Side-chain edits to a minibinder against a clostridial Se/S carrier-like protein

The starting design was a 92-residue, four-helix minibinder that lay across helices, strands and loops of its target, a putative Se/S carrier protein-like domain-containing protein from Clostridia. All structures and effects described here came from computation, and none was measured in an experiment.

Target sequence: MENYYCIVTFHTTNHALNFEKAMKEKDIDVKLMPVPRQVSSSCGTAAQFPCSMKREIVNICGEKHIEIDEIHKIYQKESNSLLSKLFKASK

Starting design: SRREEAEIARRLAEDFIDFLVYPEPSEEKKEEMIDVLERFLERNPRILDRFIRFMEEFRRRYEFTRRSEDFRRFMEVLLRLLERLERLRRRQ

In silico complex, binder last:
């Protein structure tokens, strides 16, 4: 099983808020978040969405004229971050 | 070295942001991680100072996005951490 999650980026914060509203109205579980450090984007806001729903989400955006920038897969790093090492040491 | 301390601070700040965003941790885990950070930074005041600077820069970059409930919760955690670290810095 792949260890990644999906995000969509936006050109402006208002586009991200419109996206959030539309998806929540459709009961699609999305979460606005800062653009991960792996992604370069002109707007610093992204939305995490279920990867299995990519096609449906793109279709909804087209139908409702909701502008999106790009879609990315974000592979989660191992628990080898500096912070995780500090947490383990504290136990 | 001062360059190494700044690098550690930057990495910790970025790691903390990553910890918060996906999957979102429980409130208990958020508080636990804040405590861990606070204890480390208490022992490392030059890193503490750099860490605060990085987190303030991040906060300013995303301040206007707080109209999203998800982003508001995220920003509240950052503010809670910064408030505790500012108090810590003042005691030193």
């Amino acid at each position: 099983m792949e260890n990644y999650y999906c995000i969509v980026t936006f050109h402006t914060t208002n586009h991200a808020l419109n996206f959030e509203k539309a998806m929540k109205e459709k009961d699609i579980d999305v979460k606005l978040m800062p653009v991960p450090r792996q992604v370069s984007s002109s707007c610093g806001t992204a939305a995490q969405f279920p990867c299995s729903m990519k096609r449906e989400i793109v279709n909804i955006c087209g139908e409702k004229h909701i502008e999106i920038d790009e879609i990315h897969k974000i592979y989660q790093k191992e628990s080898n971050s500096l912070l995780s090492k500090l947490f383990k040491a504290s136990k | 070295s001062r360059r190494e301390e700044a690098e550690i601070a930057r990495r910790l700040a970025e790691d903390f942001i990553d910890f918060l965003v996906y999957p979102e941790p429980s409130e208990e885990k958020k508080e636990e991680m804040i405590d861990v950070l606070e204890r480390f930074l208490e022992r490392n005041p030059r890193i503490l100072d750099r860490f605060i600077r990085f987190m303030e820069e991040f906060r300013r970059r995303y301040e206007f996005t707080r109209r999203s409930e998800d982003f508001r919760r995220f920003m509240e955690v950052l503010l809670r951490l910064l408030e505790r670290l500012e108090r810590l810095r003042r005691r030193q």

The binder's first two helices gathered hydrophobic side chains around target Leu82, Leu83, Leu86 and Phe87, while acidic residues of helix 1 faced target Arg37. The loop between these helices reached target Tyr5, Lys31 and Gln48. Helices 3 and 4 covered the target strand running from Lys31 to Pro34 and a neighboring helix. Every edit was made in the binder and compared with the baseline, meaning the best design up to that point.

The first design carried Asp15Thr, in helix 1, and its predicted binding was much weaker. The aspartate had formed a salt bridge with target Arg37 and hydrogen bonds to the backbone of target Leu82 and Leu83. Threonine lacks the charge for that arrangement, although its own contacts were unknown because the binder could not be placed reliably.

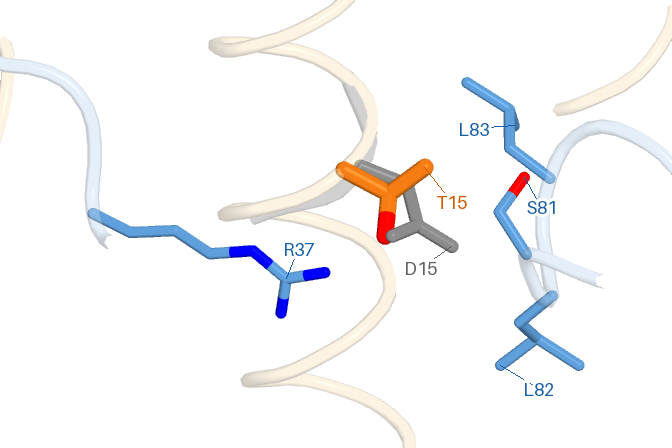
Asp15Thr with target Arg37, Ser81, Leu82 and Leu83, showing the old side chain in gray, the new one in orange and target residues in blue. Only one of the repeated predictions is pictured each time, with dashes for its possible hydrogen bonds; some don't hold up in repeat predictions, and the text doesn't count them.

Asp15Ser, at the same position, underperformed in silico. Serine still touched target Leu83 but made neither the salt bridge nor the backbone hydrogen bonds. A small hydroxyl group apparently could not stand in for the carboxylate.

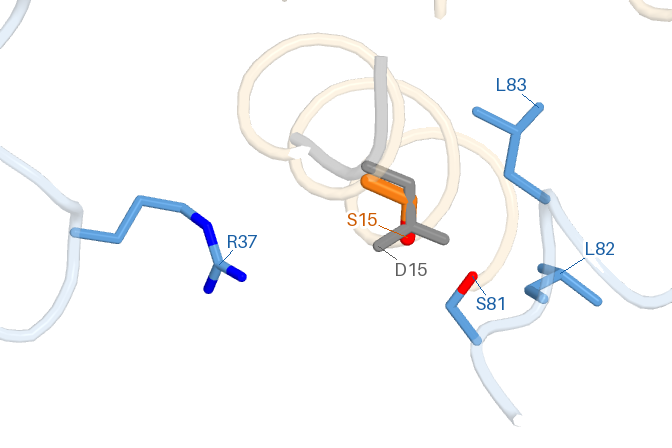
Asp15Ser with target Arg37, Ser81, Leu82 and Leu83.

Asp15Leu brought a large predicted loss, and no dependable model of the complex emerged. Leucine is branched much like aspartate, but its side chain cannot form hydrogen bonds. Together, these replacements suggested that the site needed the acidic group itself, and Asp15 stayed.

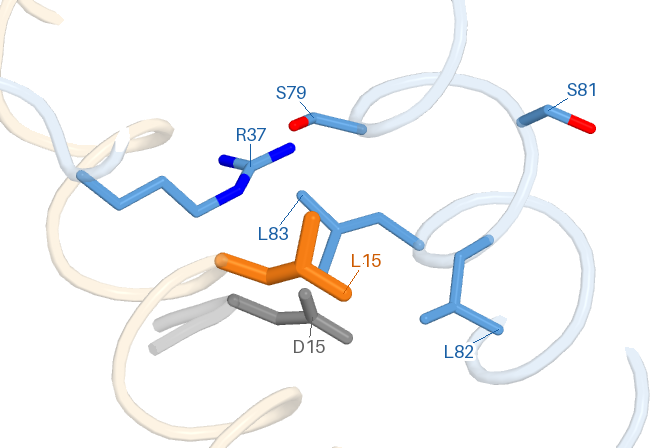
Asp15Leu with target Arg37, Ser79, Ser81, Leu82 and Leu83.

With Glu69Ile, in helix 4, the modelled interaction was about the same. Both side chains only grazed target Glu20, so there was probably little to gain or lose there. The starting design remained the baseline.

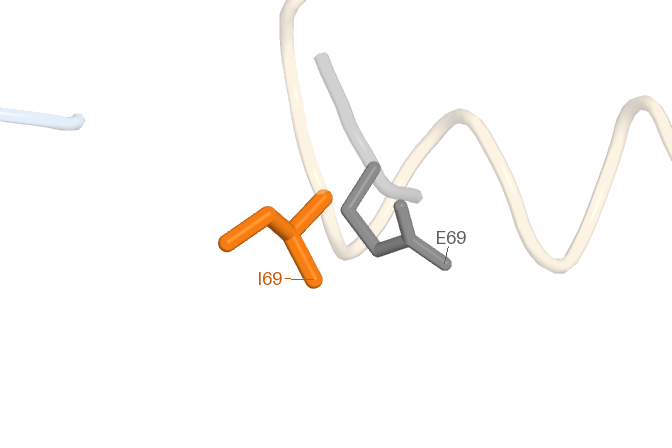
Glu69Ile, with no target residue near enough to be drawn.

Phe74Leu, also in helix 4, outperformed the start in silico and became the baseline. Leucine rested against target Pro34 as phenylalanine had, while binder Asp70 gained packing with target Leu32 and binder Arg73 came near target Lys31. Removing the rigid ring may have let the helix settle differently along the strand.

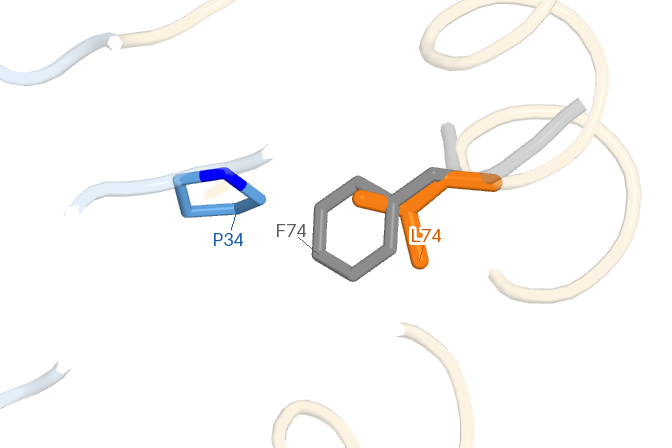
Phe74Leu beside target Pro34.

Ile8Val, in helix 1, was predicted to be harmless but offered no advantage and was not kept. Valine made fuller contact with target Leu82, which isoleucine had only brushed, yet this exchange of similar hydrophobic groups seemed to matter little.

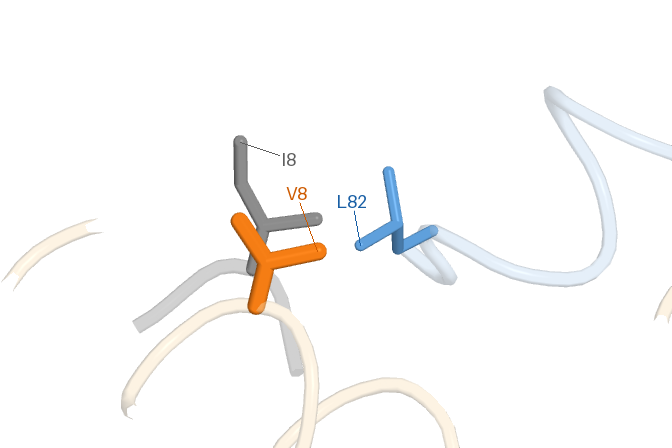
Ile8Val beside target Leu82.

Tyr22Arg, in the loop after helix 1, made the modelled interaction much weaker. The tyrosine had lain against target Tyr5 and Gln48, with a backbone hydrogen bond to target Gln76, whereas arginine only leaned on Gln76. Binder Glu24 also lost its salt bridge to target Lys31. The aromatic ring probably seated the loop in a way that new contacts elsewhere could not replace.

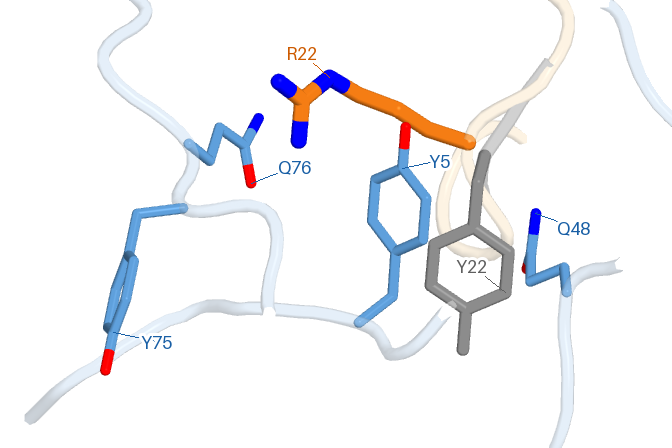
Tyr22Arg with target Tyr5, Gln48, Tyr75 and Gln76.

Phe58Trp, in helix 3, left predicted binding essentially unchanged and was not retained. Either ring met target Pro34, so the site seemed to accept the larger group without giving it a new partner.

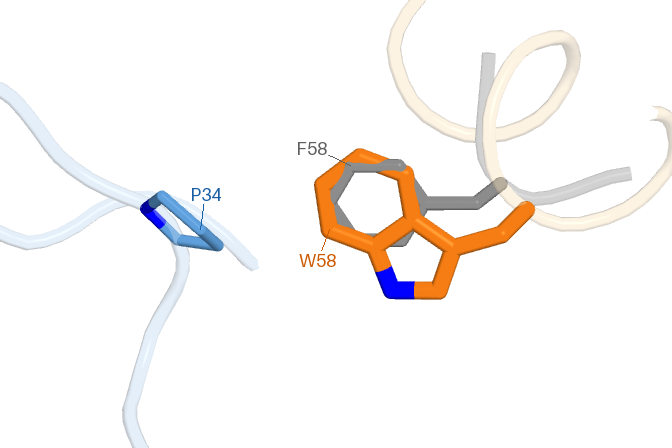
Phe58Trp beside target Pro34.

The design with Asp70Arg, in helix 4, showed a predicted loss. Although the aspartate sat near the like charge of target Glu20, it had touched target Lys31 and Leu32 and formed a hydrogen bond to the Leu32 backbone. Arginine met target Pro34 instead, and the salt bridges made by binder Asp15 and Glu24 disappeared. Any relief of repulsion was apparently outweighed by this wider disturbance.

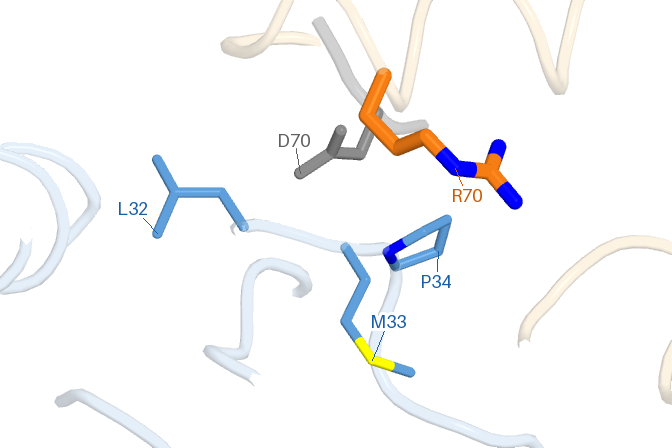
Asp70Arg, with the old binder laid onto the new pose, beside target Leu32, Met33 and Pro34.

Leu20Trp, in helix 1, was predicted to be very harmful. Both residues made only glancing contact with target Lys31, and although binder Val21 lost touch with target Pro34, the contacts did not explain so large an effect. The bulky ring may have upset the binder's own packing.

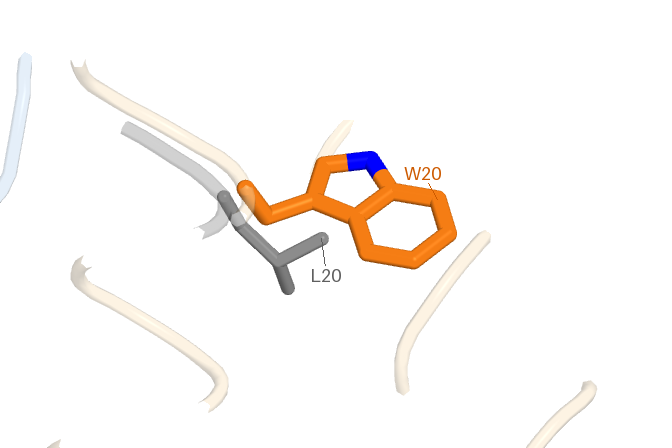
Leu20Trp, with no target residue near enough to be drawn.

Glu24Leu, in the loop after helix 1, underperformed the baseline by a wide margin in silico. Leucine still reached target Lys31, but a nonpolar contact replaced the salt bridge, and packing was lost along binder helices 2, 3 and 4. The charge pair likely helped position the binder as a whole.

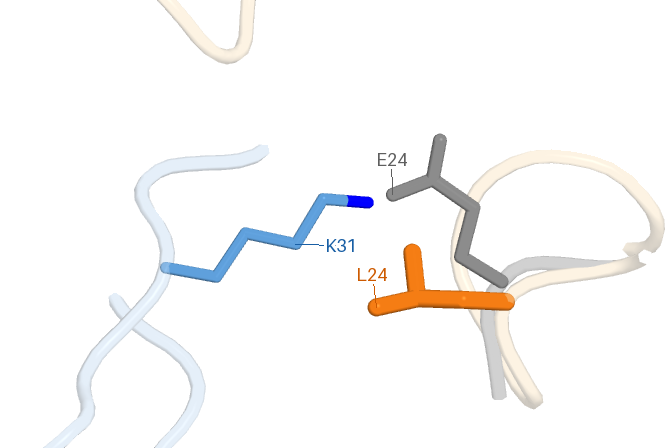
Glu24Leu beside target Lys31.

Leu37Met, in helix 2, made no appreciable difference to predicted binding and was not carried forward. Methionine took over the contact with target Leu83, consistent with a hydrophobic patch that accepted either side chain.

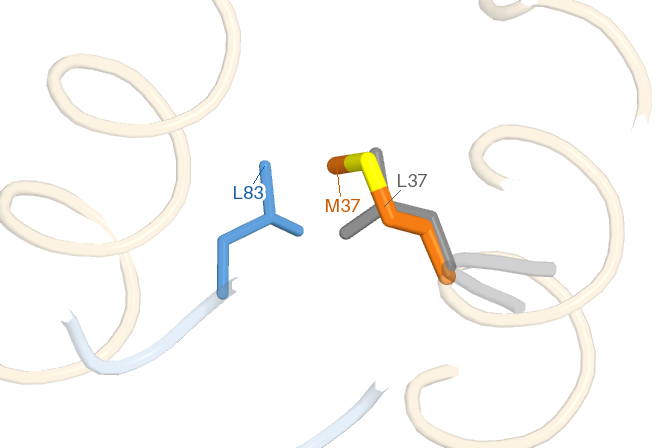
Leu37Met beside target Leu83.

Arg87Glu, far along helix 4, was neutral in silico, and the baseline stood. Neither residue had a lasting contact with the target, which presumably explained why even a charge reversal went unfelt.

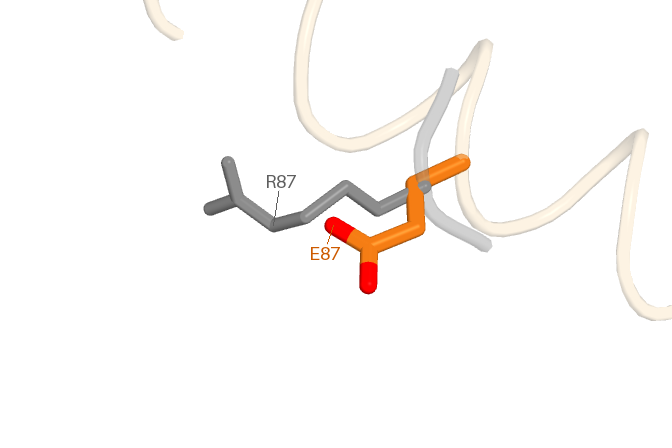
Arg87Glu, with no target residue near enough to be drawn.

After Glu69Asp, in helix 4, predicted binding stayed level, and the edit was dropped. The shorter acid skimmed target Lys24 as well as Glu20 but engaged neither firmly. As with isoleucine, the position behaved like part of the interface rim.

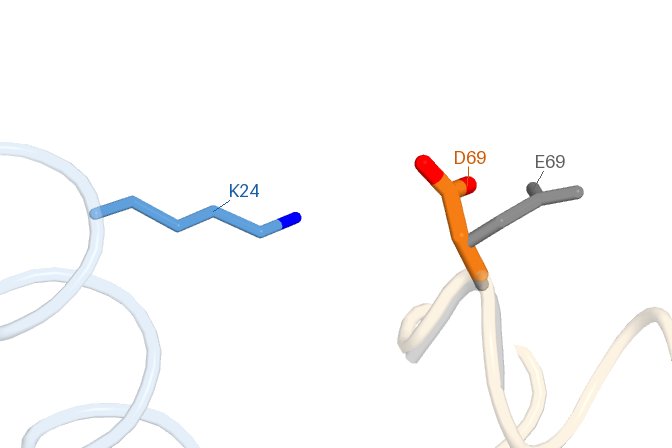
Glu69Asp near target Lys24.

Arg11Glu, in helix 1, gave a predicted gain and joined Leu74 in the baseline. Both side chains lay against target Leu82, so the contacts did not account for the difference. One possibility was that a negative charge better suited a region containing target Arg37 and Lys77, although no new salt bridge appeared.

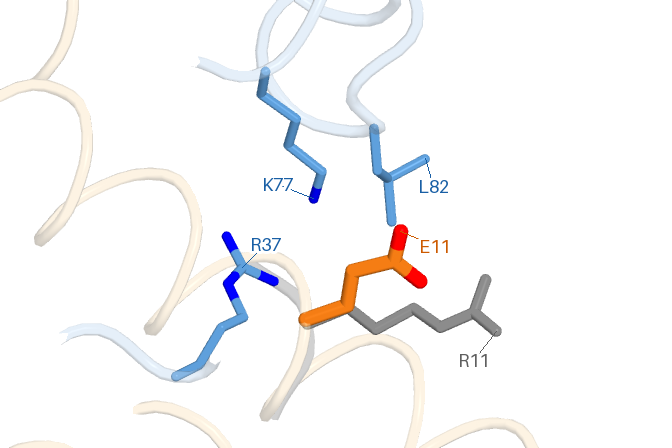
Arg11Glu with target Arg37, Lys77 and Leu82.

With Asp18Tyr, further along helix 1, the modelled interaction got weaker. Tyrosine spread across target Pro34, Val35, Pro36 and Arg37 and formed a hydrogen bond to the Val35 backbone. However, the aspartate's salt bridge to Arg37 was gone, and binder Ser68 and Asp70 lost their packing with target Leu32. Broader contact apparently did not repay those costs.

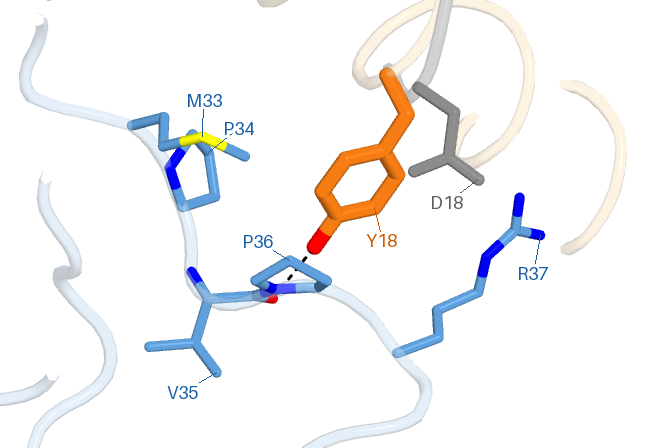
Asp18Tyr along the target segment from Met33 to Arg37.

Phe71Leu, in helix 4, roughly matched the baseline in silico and was not adopted. Leucine kept the contacts with target Leu32 and Met33 but gave up those with Pro34 and Thr45. Meanwhile, binder Arg67 gained a hydrogen bond to target Asn14 and a contact with target Leu17, which may have balanced the loss.

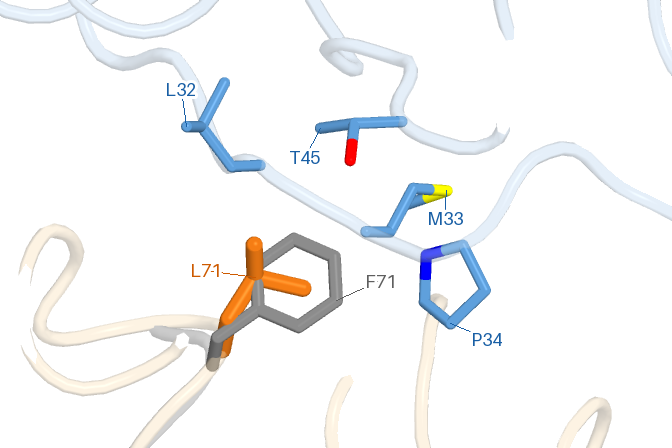
Phe71Leu with target Leu32, Met33, Pro34 and Thr45.

Arg73Glu, in the same helix, was predicted to be harmful. The arginine had sat near the positive charge of target Lys31, so charge alone would have argued for the reversal. Yet glutamate found no stable partner, and the backbone hydrogen bond of binder Val21 moved from target Lys31 to Gln48. These shifts gave no clear explanation for the loss.

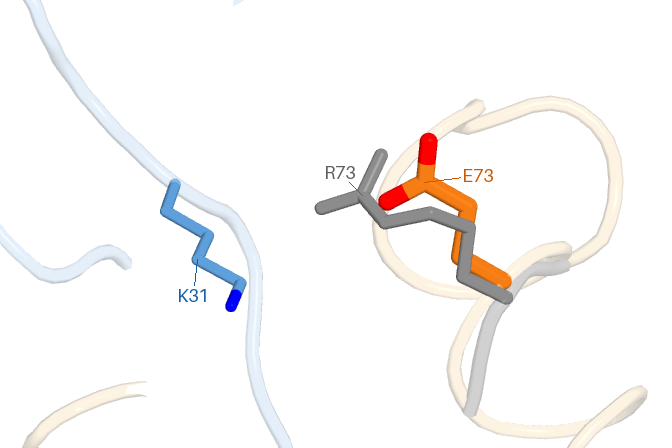
Arg73Glu near target Lys31.

Leu74Arg, in helix 4, made predicted binding stronger, and this design became the baseline. Arginine lay against target Met33, whereas leucine had met Pro34. Binder Ile17, Asp18 and Val21 gained packing with target Pro34, Arg37 and Pro36, respectively, although binder Glu14 lost its salt bridge and Val21 its backbone hydrogen bond. Since the arginine formed no salt bridge with the target, its long, flexible chain may have helped by allowing a better overall fit.

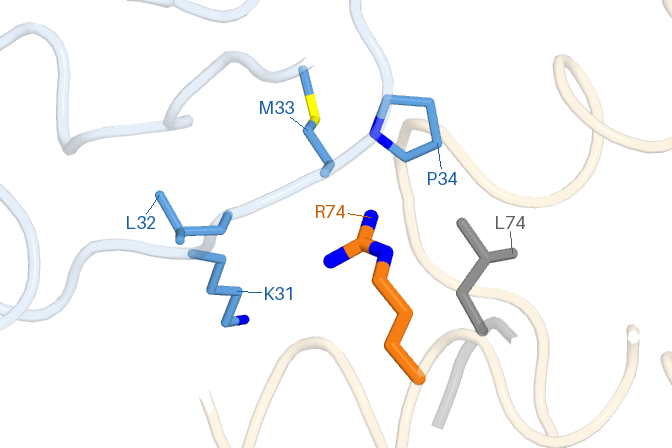
Leu74Arg with target Lys31, Leu32, Met33 and Pro34.

That design was the best overall. It differed from the start by Arg11Glu and Phe74Arg, the latter reached by way of leucine. Its predicted binding was much stronger than that of the start, and its interface was modelled with confidence.

Final design: SRREEAEIARELAEDFIDFLVYPEPSEEKKEEMIDVLERFLERNPRILDRFIRFMEEFRRRYEFTRRSEDFRRRMEVLLRLLERLERLRRRQ

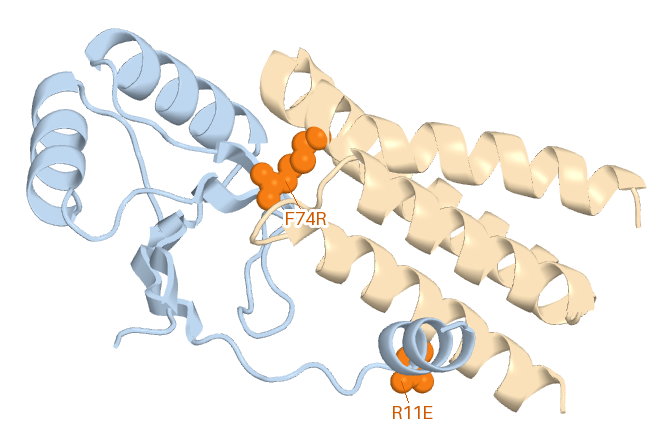
The whole final complex, with the target in pale blue, the binder in pale orange and the side chains changed by Arg11Glu and Phe74Arg as orange spheres.

Taken together, the predictions favored a binder with aspartate at position 15, where it linked target Arg37 to the backbone of target Leu82 and Leu83, and tyrosine at 22, against target Tyr5 and Gln48. They also preferred binder Asp18, Glu24 and Asp70 to the one replacement tried for each, although the salt bridges of Asp18 and Glu24 were absent from the final model. Glutamate was favored over arginine at binder position 11. At 74, facing the target strand, arginine ranked above leucine and leucine above phenylalanine.

Hydrophobic binder residues Leu12, Phe16, Met33, Val36, Leu37 and Phe40 covered the target's leucine-rich helix, though only Leu37 was varied. Binder positions 8, 37, 58, 69, 71 and 87 tolerated their edits without benefit. The predictions argued against removing the acids at 15, 18, 24 and 70, placing arginine at 22 or tryptophan at 20, and reversing the charge at 73, even where such an edit added contacts or removed an apparent repulsion.